# A nanobody against a bacterial thioesterase-like protein

The target is a bacterial protein containing a fluoroacetyl-CoA-specific thioesterase-like domain. Its site spans a helix, the neighbouring strands and some loops. All structures and shifts in binding described here come from computation, not experiment.

Target sequence: MDTLKVGMTHSEEWEVTENLCTTRGDYKVFSTPSMTRFVEMASQSLAAPYLKPGQGQVGVSVNIRHLAPTPIGKKVRADVELTGIDRRRLTFKVKVFDDVEQVGEAEHDRFVIDVDKYIERLRKKIGPPQPGNQRPS

Starting nanobody: DVQLVESGGGLVQAGGSLRLSCAASGFTVSDYYMYWGRQAPGKGREWVSGIFPDGGMTAYAKSVKGRFTISRDNAKNTLYLQMNNLKPEDTALYYCARIDMARVGSTYWGQGTQVTVSS

Modelled complex:
């Protein structure tokens, strides 16, 4: 089976490290921006093995609810389901847990793109490349 | 040229251990998000574990948590997957991959190394 299909699932765990936290009084807790990143990366992880050479993926939208705090040093788990495919648009439903409870939920859209075409469009906005800044490819 | 070469696969009894290696050339491993994936015969492709360039944070699929450890040796420019307490359902072709965030998440894959776990 070499194609993405609706109903595929993925479960991924991260440790809440300091760089993922915001401060709440004397405590550091998993931040909403970090939960958003976690949702995106876990959704990317589900899709990444199915992308063909020359393809990439980009985030389109995230609708997230951060339901409860998780302290630094604890683990968080994202349970991801691919719930929709519309041409190159992928829709994911994500639930986020710590070791106590569900701490988040999200709906997230990603778009499968042709990398060279995407970079070309971006480059047109930036203008001509600067000497010495071009990376080998 | 970018190249990823996996090794360390083989036949192992359930409960056993293997260490997979992914030798990289043409780029510095610690500069990229790297991951291990696997594909069992007749099954879909599964992301197994990833390691971030910044700080080296690691992430694991639920199916391998507590049994597998991803790591890298920057001096050898090599990615590793230590697999402990192997189960028959871990039988798969294991491959390493690089995601190039500067090229919108484009991916380079190795050819893979076969792991077969007998009961």
């Amino acid at each position: 089976m070499d194609t993405l299909k609706v109903g595929m699932t993925h479960s991924e765990e991260w440790e809440v490290t300091e760089n993922l936290c915001t401060t709440r009084g004397d405590y550091k807790v998993f931040s909403t921006p970090s939960m958003t990143r976690f949702v995106e990366m876990a959704s990317q992880s589900l899709a990444a093995p199915y992308l063909k050479p020359g393809q990439g993926q980009v985030g389109v939208s995230v609708n997230i609810r951060h339901l409860a705090p998780t302290p630094i040093g604890k683990k968080v788990r994202a349970d991801v389901e691919l719930t929709g495919i519309d041409r190159r648009r992928l829709t994911f439903k994500v639930k986020v847990f710590d070791d106590v409870e569900q701490v988040g939920e999200a709906e997230h859209d990603r778009f499968v793109i042709d990398v060279d075409k995407y970079i070309e469009r971006l480059r047109k906005k930036i203008g001509p490349p600067q000497p010495g800044n071009q990376r080998p490819s | 040229d970018v190249q990823l070469v996996e090794s360390g696969g083989g036949l192992v009894q359930a409960g056993g251990s293997l260490r997979l290696s992914c030798a990289a050339s043409g780029f510095t491993v610690s500069d990229y998000y790297m991951y291990w994936g696997r594909q069992a015969p007749g099954k879909g492709r599964e992301w197994v574990s990833g390691i971030f360039p910044d700080g080296g944070m690691t992430a694991y699929a639920k199916s391998v948590k507590g049994r597998f450890t991803i790591s890298r040796d920057n001096a050898k420019n090599t990615l590793y997957l230590q697999m402990n307490n192997l189960k028959p359902e871990d039988t798969a072709l294991y491959y390493c991959a690089r995601i190039d965030m500067a090229r919108v998440g484009s991916t380079y894959w190795g050819q893979g190394t076969q792991v077969t776990v007998s009961s």

Numbering is sequential along each chain, not by an antibody scheme. At the start, the nanobody's CDR1 rests on the target helix at Met41 and Ala48, CDR2 covers target Glu12 and Trp14, and CDR3 reaches the patch around target Ile113 and Val115. The framework also makes extensive contact.

## CDR3 beside the target's Gln57 strand

The first variant, p.Val104Gly in CDR3, ranks far better than the starting design and becomes the current lead. Valine packs against target Ile113, Tyr118 and Ile119. Glycine gives that up but forms a main-chain hydrogen bond with the backbone of target Gln57, while binder Met101 settles onto target Met41. The loop probably seats itself in a way that is worth more than the lost hydrophobic contact.

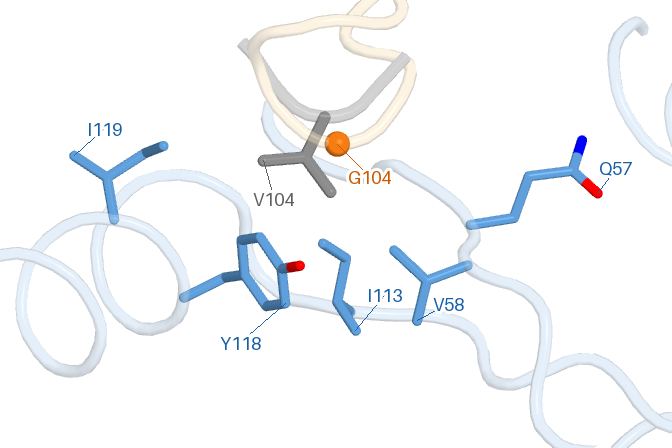
The p.Val104Gly change, with the old residue in gray, the new in orange, and target Gln57, Val58, Ile113, Tyr118 and Ile119 in blue. In every panel, a dashed line is a polar contact in that particular model; the discussion ignores those that don't recur across predictions.

## CDR1 and the target helix

With p.Tyr35Trp in CDR1, the nanobody is expected to be a much weaker binder than the current lead. Tyrosine rests on target Ala48, and tryptophan spreads onto Ser45 and Pro49 as well. However, binder Arg45 loses its hydrogen bond to target Pro49 and its packing on Tyr50, and binder Trp109 leaves target Leu51. The larger ring may prop the framework away from the helix.

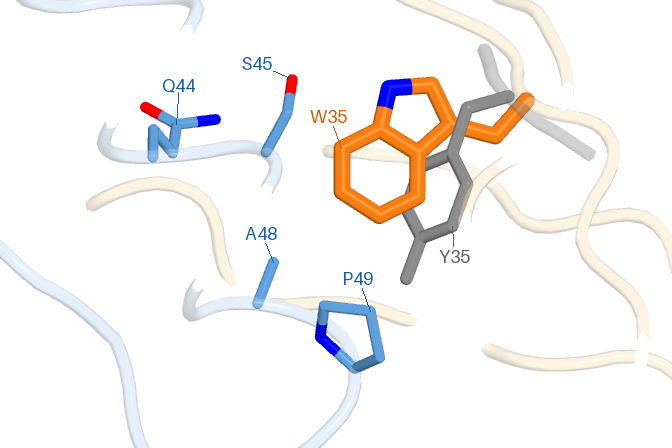
The p.Tyr35Trp change beside target Gln44, Ser45, Ala48 and Pro49.

Also in CDR1, p.Asp31Asn ranks about the same and is not kept. Neither residue holds a lasting contact with the target, so the charge here seems to matter little.

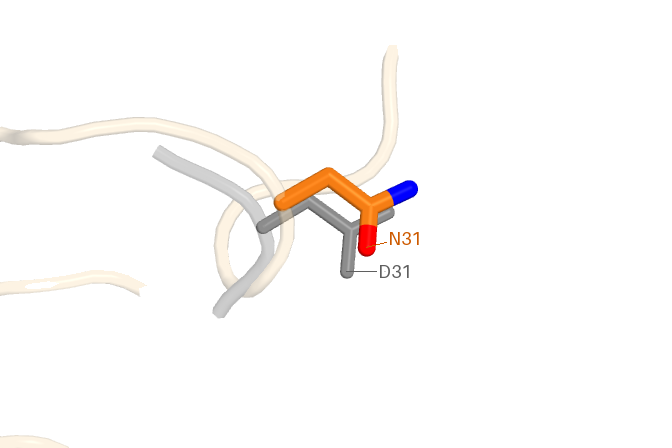
The p.Asp31Asn change, with no target residue near enough to draw.

## CDR2 between target Trp14 and Met41

The CDR2 variant p.Phe52Val ranks far worse. Phenylalanine lies against target Trp14 and Met41, whereas valine only grazes Arg37 and Met41. Binder Met57 picks up target Leu20, but binder Arg45, Ala59 and Met101 lose their packing on target Tyr50, Glu12 and Met41, respectively. Valine is hydrophobic but apparently too short to fill this space.

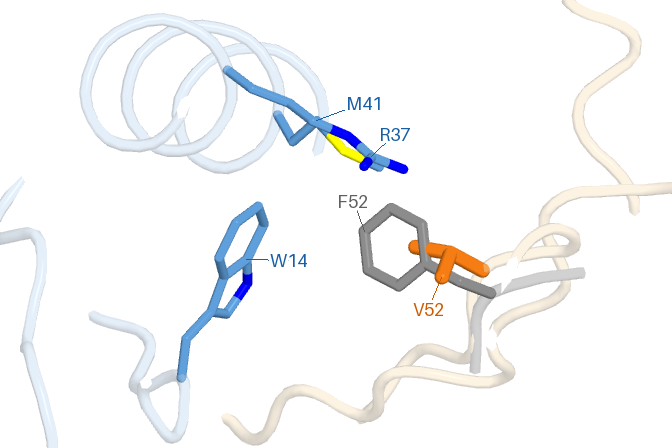
The p.Phe52Val change with target Trp14, Arg37 and Met41.

At the same position, p.Phe52Trp is expected to bind much more weakly than the current lead. The indole keeps target Trp14 and Met41 and adds Glu12, yet binder Arg45 and Met101 again lose their packing. Extra bulk seems to disturb the fit elsewhere, and Phe52 stays.

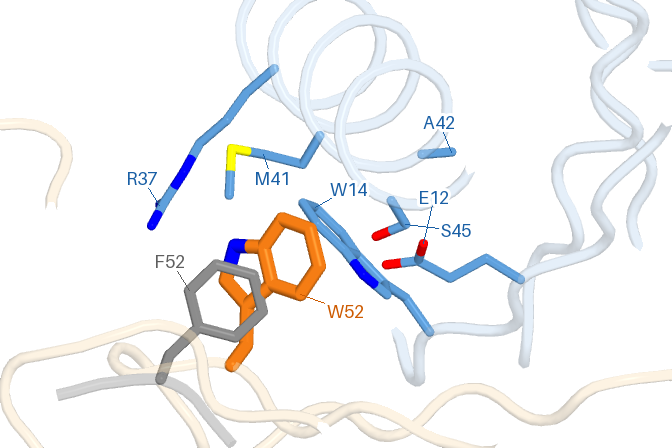
The p.Phe52Trp change among target Glu12, Trp14, Arg37, Met41, Ala42 and Ser45.

## CDR3 around target Val115

In CDR3, p.Asp100Gln ranks worse. Aspartate forms a salt bridge with target Arg135, while the neutral glutamine merely brushes Val115. Binder Ala59 gains target Trp14, but the Gly104 backbone bond and the packing of binder Met101 and Ser106 disappear. This suggests that Asp100 helps hold the whole loop in position.

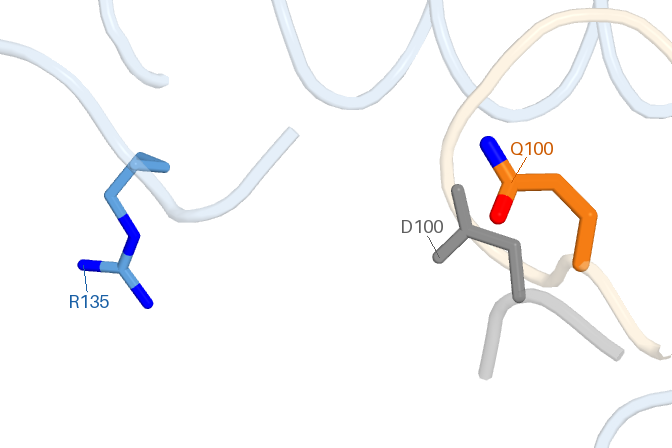
The p.Asp100Gln change near target Arg135.

Further along the loop, p.Arg103Met leaves predicted binding essentially unchanged. A salt bridge to target Asp116 gives way to hydrophobic packing on Ile119, and binder Ala59 gains target Trp14. The gains and loss may simply cancel, and the current lead keeps arginine.

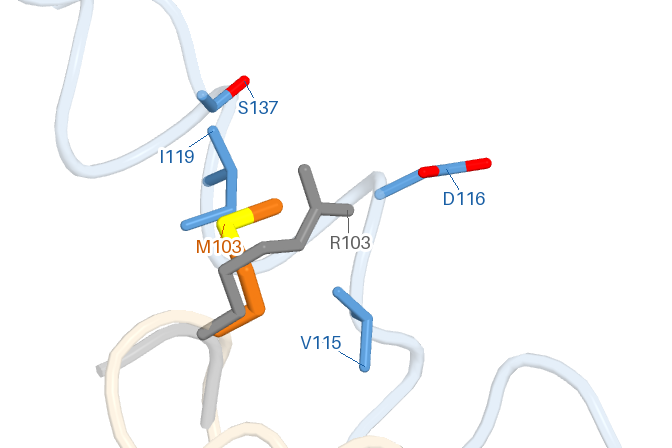
The p.Arg103Met change with target Val115, Asp116, Ile119 and Ser137.

The CDR3 variant p.Ser106Tyr is expected to be a stronger binder and becomes the current lead. Serine already touches target Val115, and tyrosine keeps that contact while reaching Gly54. A glycine leaves its backbone exposed, which plausibly offers a good surface for a flat ring.

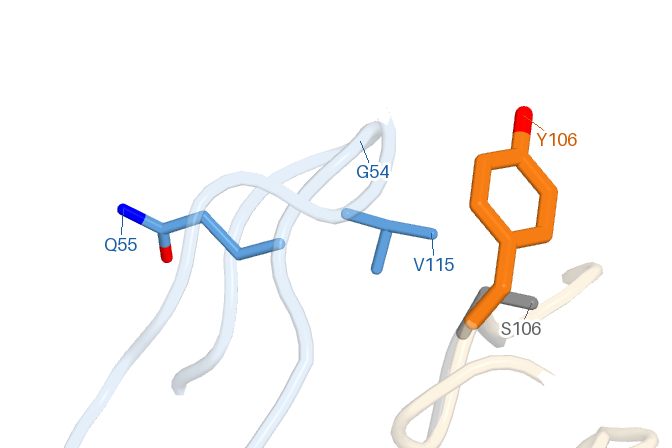
The p.Ser106Tyr change beside target Gly54, Gln55 and Val115.

## Along the helix, from target Arg37 to Ala48

Back in CDR1, p.Tyr35Gln ranks far worse. No reliable arrangement of the complex emerges, so the glutamine's contacts cannot be read. A flexible polar side chain presumably cannot replace the ring on target Ala48. Taken with the tryptophan result, this points to a need for something of tyrosine's size and shape.

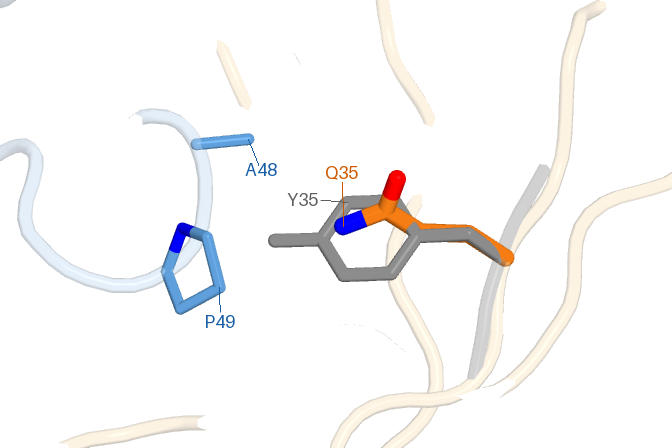
The p.Tyr35Gln variant laid onto the earlier design's pose, with target Ala48 and Pro49.

A much weaker binder is expected from p.Phe52Asp in CDR2. In the current lead, phenylalanine packs against target Trp14, Arg37 and Met41. Aspartate trades all of that for a salt bridge to Arg37, and binder Arg45 loses its packing on target Tyr50. A charge pair appears to be poor compensation for a well-fitted aromatic ring.

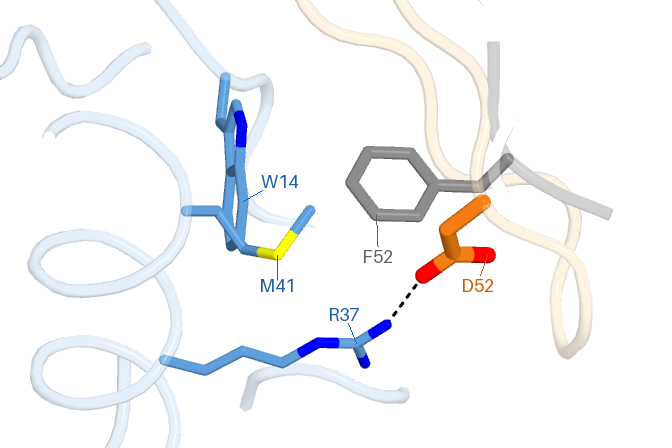
The p.Phe52Asp change with target Trp14, Arg37 and Met41.

Near the end of CDR3, p.Thr107Gln ranks better and joins Gly104 and Tyr106 in the current lead. Threonine only skims target Gln55. Glutamine packs against target Ala48 and hydrogen-bonds to its backbone, probably because the longer side chain brings an amide within reach of the helix.

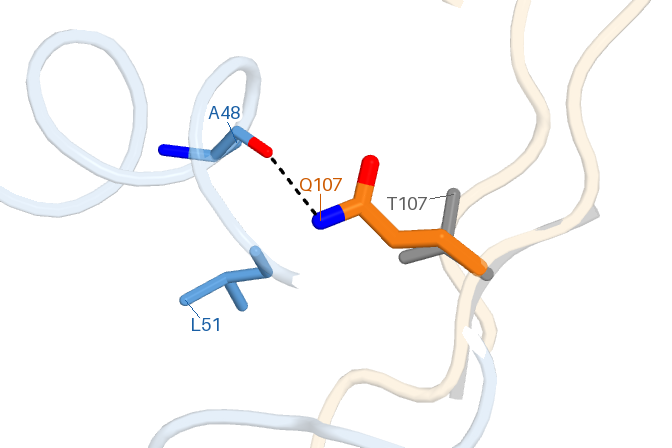
The p.Thr107Gln change beside target Ala48 and Leu51.

## The middle of CDR3

With p.Gly105Tyr, the ranking hardly moves. Glycine lightly touches target Gln55, Gly56 and Gln57, while tyrosine packs against Met41, Gln44 and Gln57. Binder Met101 loses target Gln44 in the process, so the ring may partly replace a contact the loop already has. The change is not carried forward.

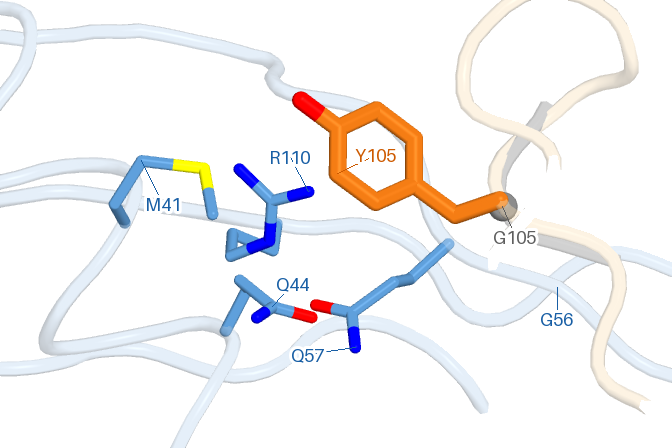
The p.Gly105Tyr change among target Met41, Gln44, Gly56, Gln57 and Arg110.

Next door, p.Gly104Met is expected to bind about as well as the current lead, which keeps glycine. Methionine preserves the backbone bond to target Gln57 and adds packing on Val58, Ile113, Tyr118 and Ile119. There is room for a side chain, then, and the original valine's drawback may be its branching close to the backbone. The hydrogen bond, shared by glycine and methionine, tracks the ranking better than the hydrophobic contact does.

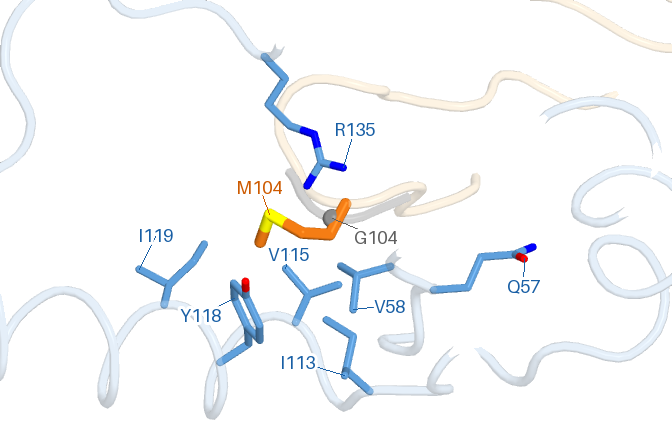
The p.Gly104Met change with target Gln57, Val58, Ile113, Tyr118 and Ile119 among the residues drawn.

## CDR2 against the target's Glu12 strand

The CDR2 variant p.Ala59Trp ranks far worse. Alanine sits against target Glu12, and with tryptophan the nanobody cannot be placed on the target with confidence. In the current lead, nearby binder Tyr60 and Lys62 pair their backbones with target Glu13 and Ser11. Such a close approach probably leaves no room for an indole.

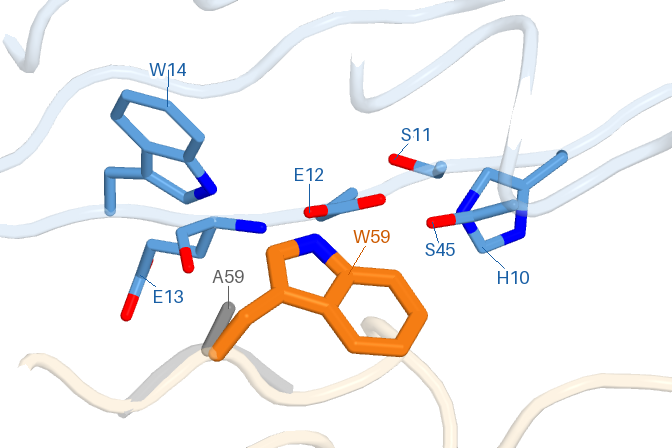
The p.Ala59Trp variant laid onto the earlier design's pose, with target His10 through Trp14 and Ser45.

## Small residues in CDR3

Predicted binding stays about level with p.Ala102Gly, which is not kept. Alanine makes only glancing contact with target Pro136 and Ser137 at the chain's end, and glycine makes no persistent contact. The methyl group seems to contribute little.

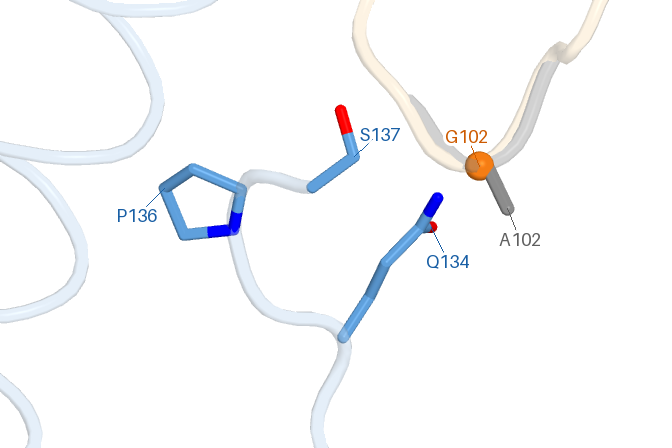
The p.Ala102Gly change near target Gln134, Pro136 and Ser137.

The variant p.Gly105Ala ranks about even with the current lead, so glycine stays. Alanine turns a light touch along target Gln55 to Gln57 into packing on Gln57. As with tyrosine here, the added contact brings no clear benefit.

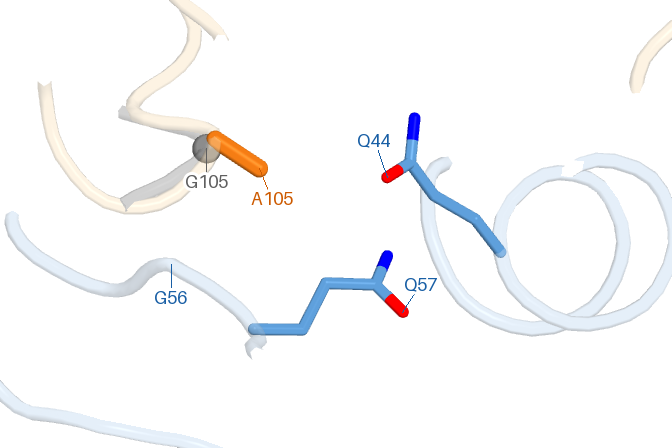
The p.Gly105Ala change beside target Gln44, Gly56 and Gln57.

## The whole interface

The best design is p.Val104Gly/p.Ser106Tyr/p.Thr107Gln. It ranks far better than the starting nanobody, and its interface is predicted with confidence.

Final sequence: DVQLVESGGGLVQAGGSLRLSCAASGFTVSDYYMYWGRQAPGKGREWVSGIFPDGGMTAYAKSVKGRFTISRDNAKNTLYLQMNNLKPEDTALYYCARIDMARGGYQYWGQGTQVTVSS

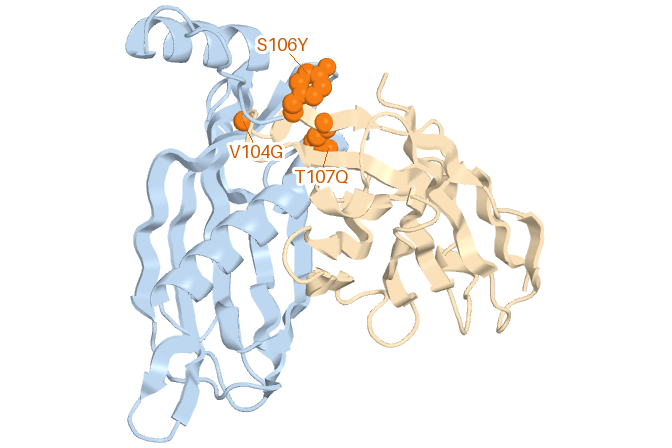
The final complex, with the target in pale blue, the binder in pale orange and the side chains that differ from the start as orange spheres.

The predictions favor a binder that keeps closely fitted residues in CDR1 and CDR2: Tyr35 on target Ala48, Phe52 among target Trp14, Arg37 and Met41, and a small Ala59 against target Glu12. The framework supports them, with binder Arg45 at target Asp2, Pro49 and Tyr50, binder Trp47 at target His10, Glu12 and Ser45, and backbone pairing along the target strand, although no variant tests these positions directly.

In CDR3, they favor an acidic Asp100, a residue at 104 that allows the backbone bond to target Gln57 (glycine or methionine), a tyrosine ring at 106 over target Gly54 and Val115, and a glutamine amide at 107 reaching target Ala48. Binder positions 31, 102, 103 and 105 tolerate the changes tried. The things to avoid are valine at 104, bulk at 59, loss of the charge at 100, and larger or non-aromatic replacements for the rings at 35 and 52, even when they offer a new local contact.